The target is a glutaredoxin domain-containing protein from Elusimicrobiota bacterium.

Target sequence: MVKKVKVYALSTCGWCRKTTEWLKKNNIRAEVIYTDRIEDPAEKEKLSAEARAKAGRLTFPTVVICDASDECVITGYDPAEMERKLLK

Starting minibinder sequence: SLYERFANLSLEELFIEMNKLVKDSEQLRFIMKMLRKFERGRISLDDMEAVVKSYADNVIAEVRRKGKNPERKIEIIKVLEEVLLKKVRELRN

Folding the sequences together gives this model.
């Protein structure tokens, strides 16, 4: 079963670092978007708006997990919820 | 009321109050650094609001993992967040 994982993050945020480290430790490939490192303001706003739309507000980290027909969103560093959604 | 009690605190005192629920000095130092950047105009209002929301969400997640009585703590966190957001907006106005 293949799940697509995207993480909206701040590069200076310890919770975001814990989240990406958890994903690596568990061999889960994720696209990580560091919105604080985006130099183009239009691109930063576009990706920030995507994160806001997924979580209902702009908050970091925001983890979006997609498979064939399902999407779930985890806000904050939440290893219990990531385990439940990603490690059956 | 809890809101009124917190409304009388500074931004720094409010972050200290929230940190009492998780006791994470590394994250408190990060938050204080972001607050100083905000006060100096180095980060936008939207970005500082995202920092406040992130802090609240991460404290809630930790309280749920640790807590025997997380609902009461979550209520306190949400009031702290509401006051923090109001004060952050007022500072830029």

All structures and binding outcomes described here are computational predictions, not measurements.

What do Q27A in the binder's third helix and A50V in its fourth do? The design is level with the start by the score. Ala27 still meets the target's Trp15, and Val50 lies against the target's Leu58 and Phe60 as alanine did. With the same partners retained, there seems little to gain, and neither substitution is kept.

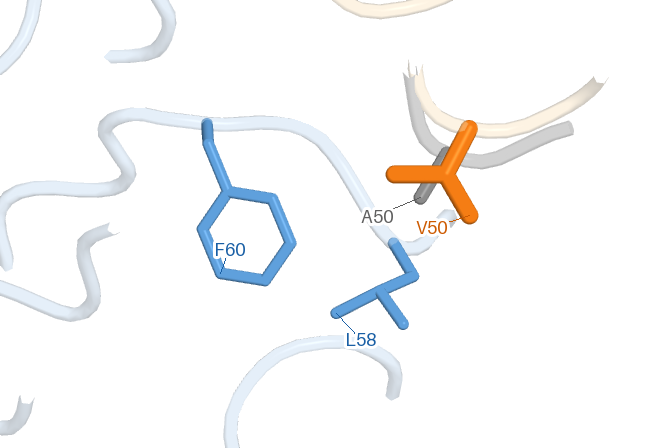
A50V beside the target's Leu58 and Phe60, with the old side chain gray, the new one orange and target residues blue. In every panel, a dashed line is a polar contact in that particular model; the discussion ignores those that don't recur across predictions.

How do K53R and S54L, neighbors in the fourth helix, fare? The pair is far inferior by the score. Arg53 touches the target's Arg57 as lysine did. Leu54 reaches the target's Trp15 but loses serine's hydrogen bond to the backbone of target Phe60. Leucine has no hydroxyl, and its added bulk may be poor compensation.

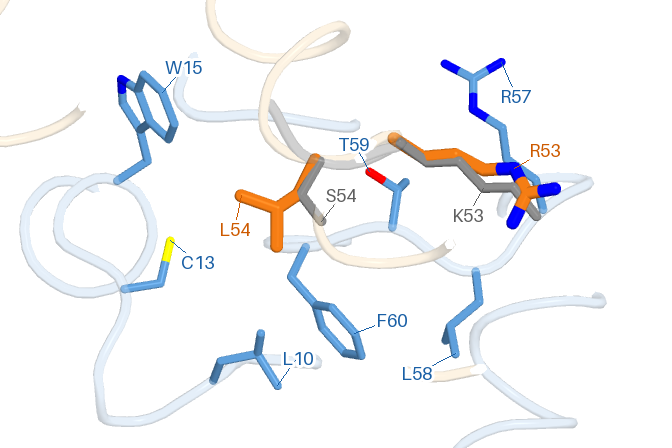
S54L and K53R near the target's Trp15, Arg57 and Phe60.

What if the same positions take K53W and S54D? By the score, this is far inferior to the start. The binder cannot be placed reliably, so its new contacts are unknown. A bulky ring replaces lysine and a charge replaces serine's hydroxyl, and either could be responsible.

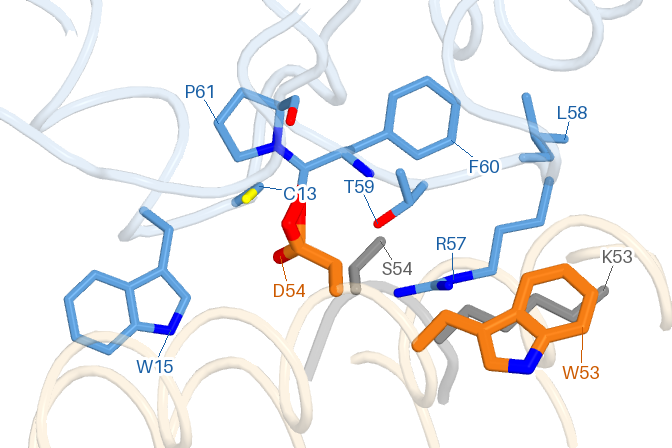
S54D and K53W with the target's Arg57, Thr59 and Phe60.

What comes of I31L in the third helix and E81K in the fifth? The score rates the result far inferior, and its placement is uncertain. Ile31 had rested against the target's Trp15, while Glu81 formed a salt bridge with the target's Arg57. Reversing that charge plausibly brings repulsion, though the reshaped side chain at 31 may also matter.

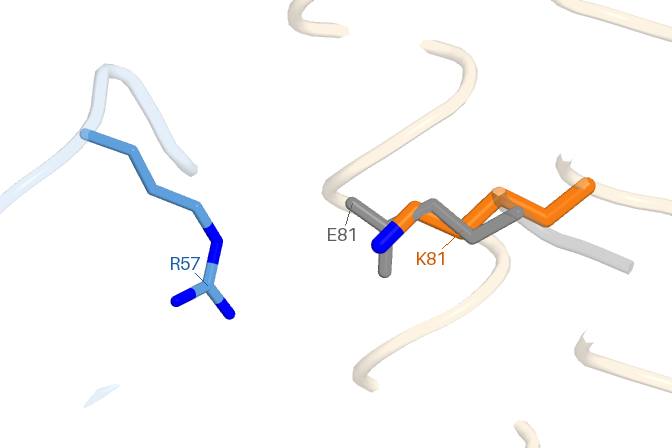
E81K and the target's Arg57.

How does K53R do alongside R65E, farther along the fourth helix? This design is far inferior by the score. Arg53 keeps lysine's contact with the target's Arg57. Arg65 had donated a hydrogen bond to the backbone of target Tyr77 and leaned on target Pro79, whereas Glu65 only grazes the proline. Glutamate cannot donate that bond, a likely cost.

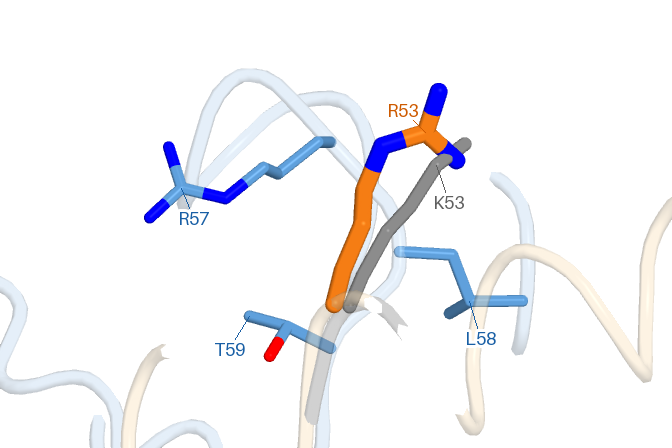
K53R near the target's Arg57, Leu58 and Thr59.

What happens with D47W and S54Y, both in the fourth helix? By the score, the result is far inferior. Both rings spread over the target, touching its Leu10 and Phe60 among others. However, Asp47's salt bridge to target Lys44 and Ser54's backbone hydrogen bond disappear. Broader contact apparently cannot replace these polar pairings.

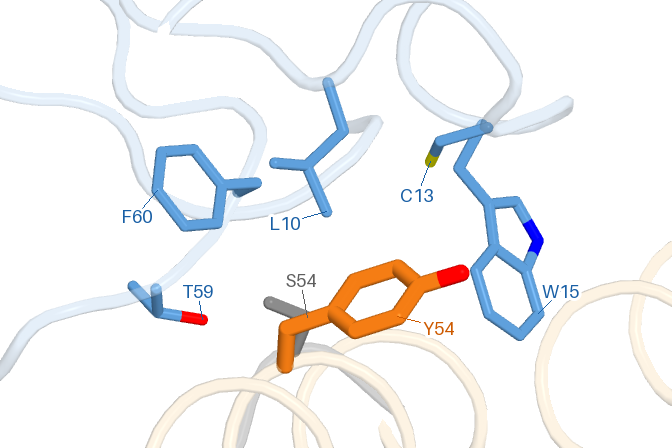
S54Y among the target's Leu10, Cys13, Trp15 and Phe60.

What do D57L and V59Y bring to the fourth helix? The design is superior by the score and becomes the running best. Leu57 gives up aspartate's salt bridge to target Arg57 and hydrogen bond to target Thr59, lying instead against the target's Thr59 and Thr75. Tyr59 reaches the target's Trp15, where valine had no lasting contact. Nonpolar packing may outweigh the lost bonds, although the credit cannot be divided.

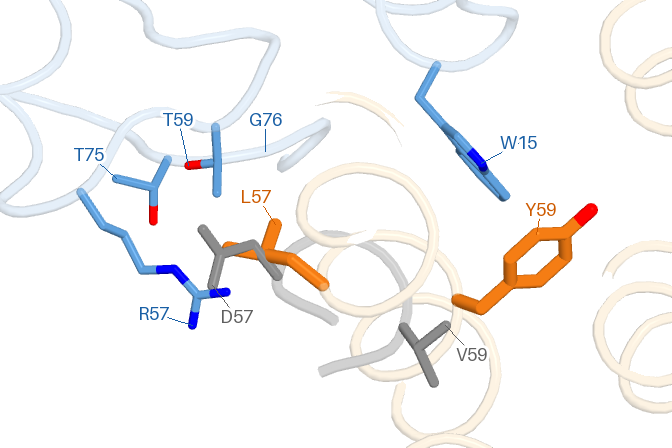
D57L and V59Y with the target's Trp15, Arg57, Thr59 and Thr75.

How do Q27T and F30Q in the third helix compare? They are far inferior to the running best by the score. Thr27 still touches the target's Trp15 but loses glutamine's hydrogen bonds to it and to target Gly14. Gln30 bonds to that glycine's backbone, but phenylalanine's cover over the target's Cys13, Gly14 and Arg17 is gone. This patch may need a broad ring.

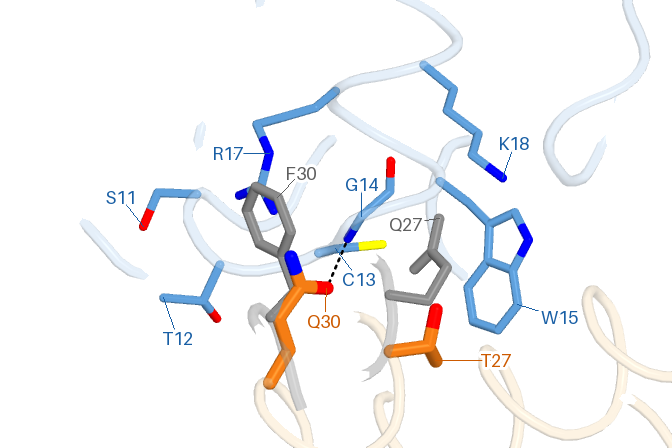
F30Q and Q27T near the target's Cys13, Gly14, Trp15 and Arg17.

What follows from S54D with its neighbor Y55H? The score puts this far below the running best, and no dependable arrangement emerges. Ser54 had bonded to the backbone of target Phe60, while Tyr55 bonded to that of target Thr12 and touched the target's Cys13 and Trp15. Aspartate is a poor hydrogen-bond donor and histidine is shorter than tyrosine, so both sites may suffer.

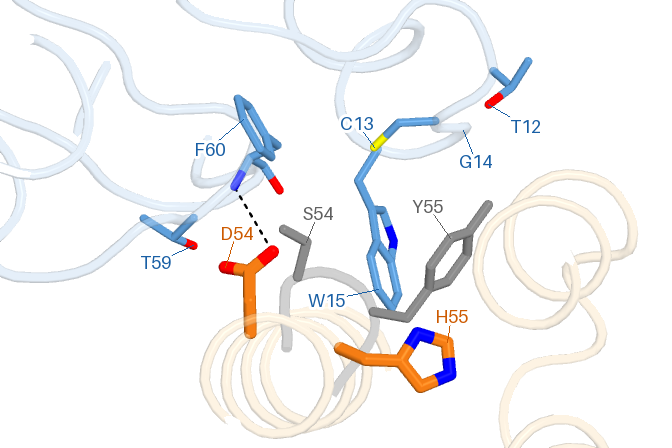
S54D and Y55H with the target's Thr12, Trp15 and Phe60.

Where do F30W and K53M leave the design? It is superior by the score, and both carry into the running best. Trp30 keeps phenylalanine's partners and adds the target's Thr12. Met53 settles against the target's Arg57 and Leu58, where lysine had only brushed target Thr59. A wider ring and an uncharged chain beside arginine could each help.

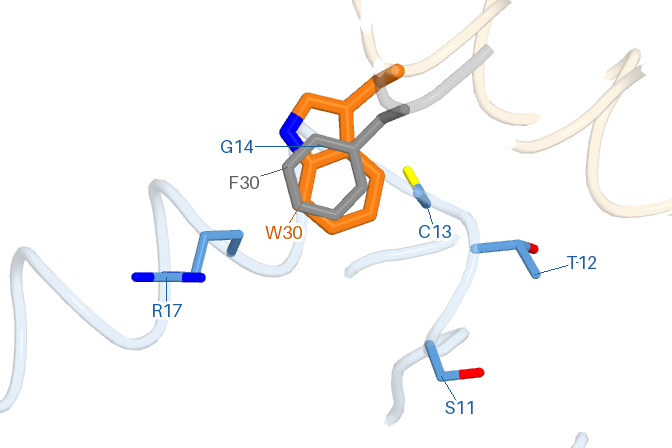
F30W beside the target's Thr12, Cys13, Gly14 and Arg17.

What is the effect of N58P and R65V in the fourth helix? The design is far inferior by the score, and the binder sits differently. Pro58 retains contact with target Trp15 but loses asparagine's hydrogen bonds to the backbone of target Phe60 and Tyr77. Val65 loses arginine's bond to that same tyrosine. Proline may also distort the helix.

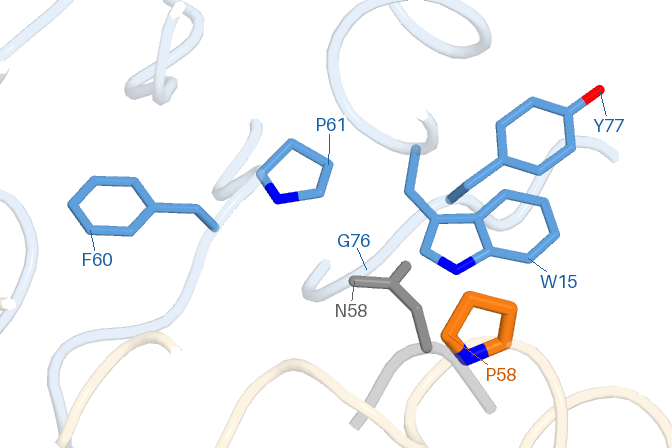
N58P near the target's Trp15, Phe60 and Tyr77.

How does the binder respond to Q27E and L57T? By the score it is about equal to the running best, which stands. Glu27 keeps contact with target Trp15 but leaves target Gly14. Thr57 stays against target Thr75 and trades contact with target Thr59 for a hydrogen bond to target Arg57. These exchanges may roughly cancel.

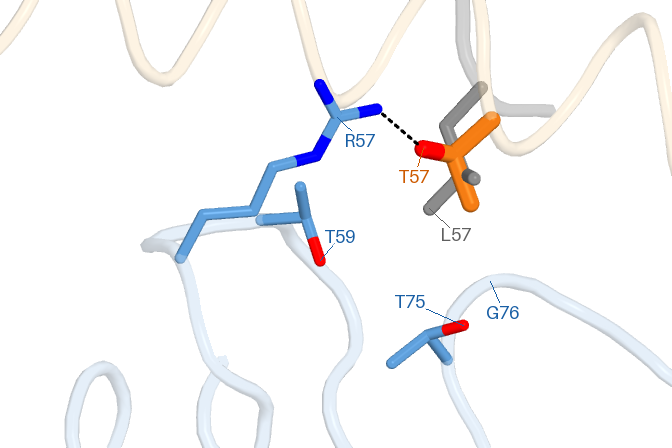
L57T among the target's Arg57, Thr59 and Thr75.

What about A61N and K66R in the fourth helix? The score finds this design superior, making it the running best. Asn61 hydrogen-bonds to the backbone of the target's Thr75 and Tyr77, where alanine had no persistent contact. Position 66 stays clear of the target before and after, so the amide is the likelier contributor, though it is not tested alone. The binder's Trp30 also gains hydrogen bonds to target Thr12.

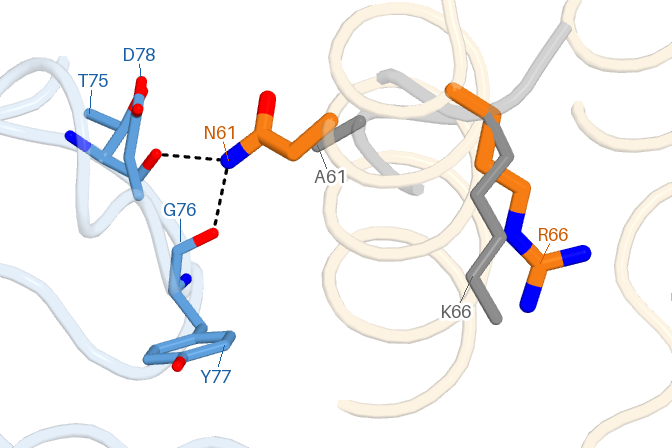
A61N and K66R with the target's Thr75, Gly76, Tyr77 and Asp78.

What does this step's pair, N58L and Y59F, do? It is far inferior by the score, and the model cannot settle on a placement. Both original residues touched target Trp15, and Asn58 also bonded to the backbone of target Phe60 and Tyr77. Leucine resembles asparagine in size but cannot make those bonds, probably a greater loss than tyrosine's hydroxyl.

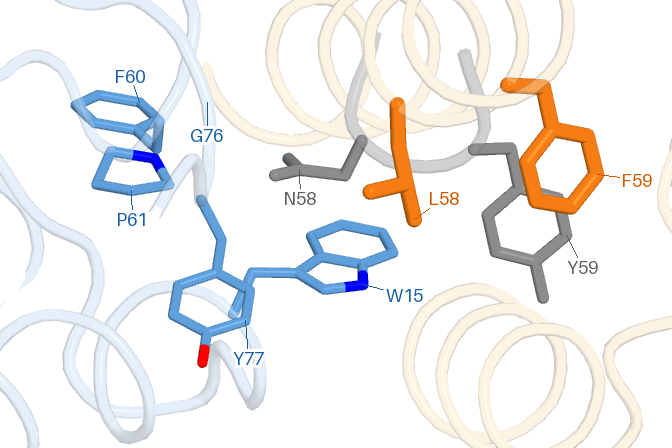
N58L and Y59F with the target's Trp15, Phe60 and Tyr77.

How does D24W, in a binder loop, combine with S54M? By the score the combination is far inferior, with no trustworthy model of the complex. Asp24 had only skimmed target Lys18, whereas Ser54 bonded to the backbone of target Phe60. Losing that hydroxyl is the more evident suspect.

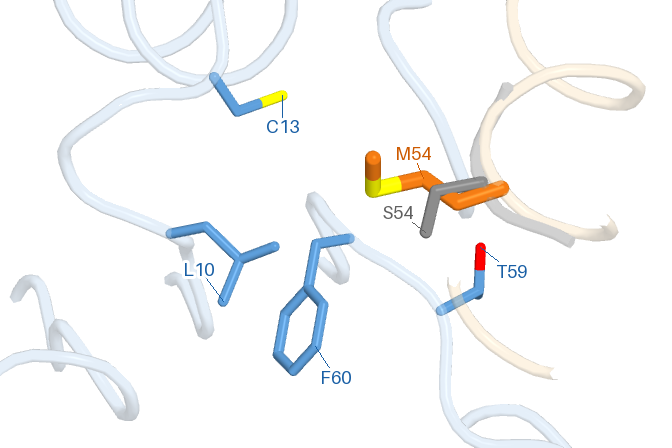
S54M with the target's Leu10, Cys13, Thr59 and Phe60.

What results from N61D and E81V? The design is far inferior by the score, and the binder moves on the target. Neither new residue holds a contact. Asp61 lacks the amide donor that probably served the backbone of target Thr75 and Tyr77, and Val81 cannot form glutamate's salt bridge with target Arg57.

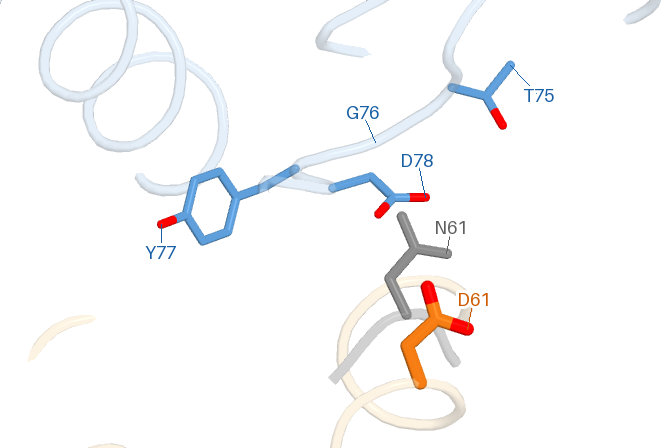
N61D near the target's Thr75 and Tyr77.

Where does M53R with L57I stand? The score is essentially unchanged, and neither is adopted. Arg53 touches target Arg57 as methionine did, despite bringing like charges together. Ile57 keeps the target's Thr59 and Thr75 but not its Gly76. Arginine's tolerance here suggests that its partner substitutions drove the earlier K53R losses.

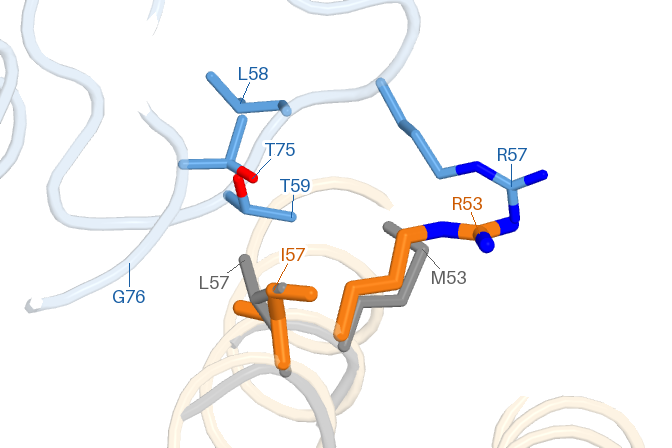
L57I and M53R beside the target's Arg57, Thr59 and Thr75.

What happens when D47Q accompanies S54M? The outcome is far inferior by the score. Neutral Gln47 loses the salt bridge to target Lys44. Met54 touches the target's Leu10, Cys13, Trp15 and Phe60 but lacks serine's backbone bond. Again, extra nonpolar contact seems not to repay the polar losses.

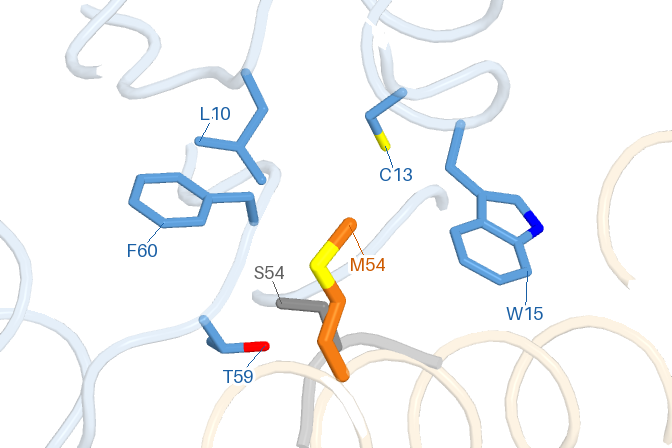
S54M among the target's Leu10, Cys13, Trp15 and Phe60.

How do W30L and A50F fare? By the score they are far inferior to the running best. Leu30 touches only target Gly14, giving up tryptophan's hydrogen bonds to target Thr12 and its contact with the target's Cys13 and Trp15. Phe50 adds target Phe60 to alanine's contact with target Leu58, which apparently does not offset the lost indole.

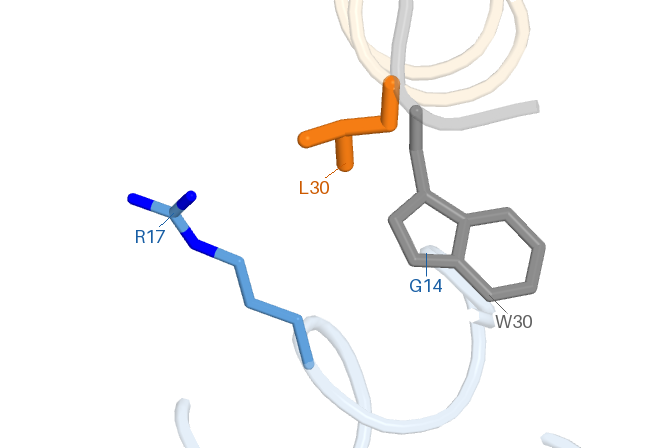
W30L with the target's Gly14 and Arg17, the old binder laid onto the new pose.

The best design overall carries F30W, K53M, D57L, V59Y, A61N and K66R. It is far superior to the start by the score, and its interface is predicted with confidence.

Final sequence: SLYERFANLSLEELFIEMNKLVKDSEQLRWIMKMLRKFERGRISLDDMEAVVMSYALNYINEVRRRGKNPERKIEIIKVLEEVLLKKVRELRN

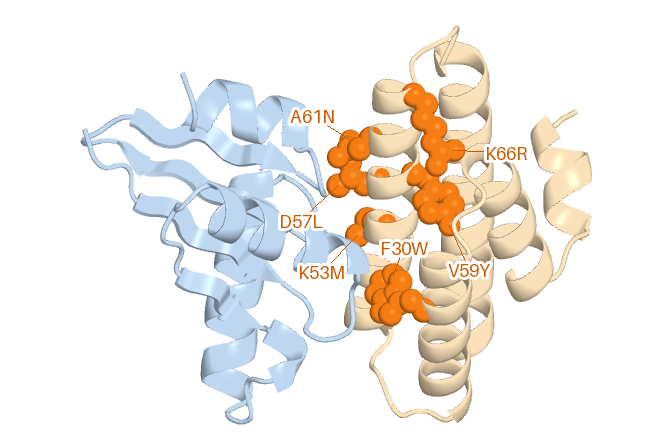
The final complex, with the target pale blue, the binder pale orange and side chains that differ from the start as orange spheres.

The predictions favor a binder that hydrogen-bonds to the target's exposed backbone at Phe60, Thr75 and Tyr77, using Ser54, Asn58, Asn61 and Arg65 along its fourth helix. They also favor aromatic cover for the target's Thr12, Cys13 and Trp15, supplied by the binder's Trp30, Tyr55 and Tyr59. Around the edge, the binder's Glu26, Asp47 and Glu81 pair with the target's Arg17, Lys44 and Arg57, respectively. Binder positions 53 and 57 appear more permissive, with methionine and leucine in the best design.

Because substitutions come in pairs, individual preferences remain inferences. The predictions weigh against bulk or charge at binder position 54, removing hydrogen-bond donors at 58, 61 or 65, losing the ring at 30, and giving up the acids at 47 or 81.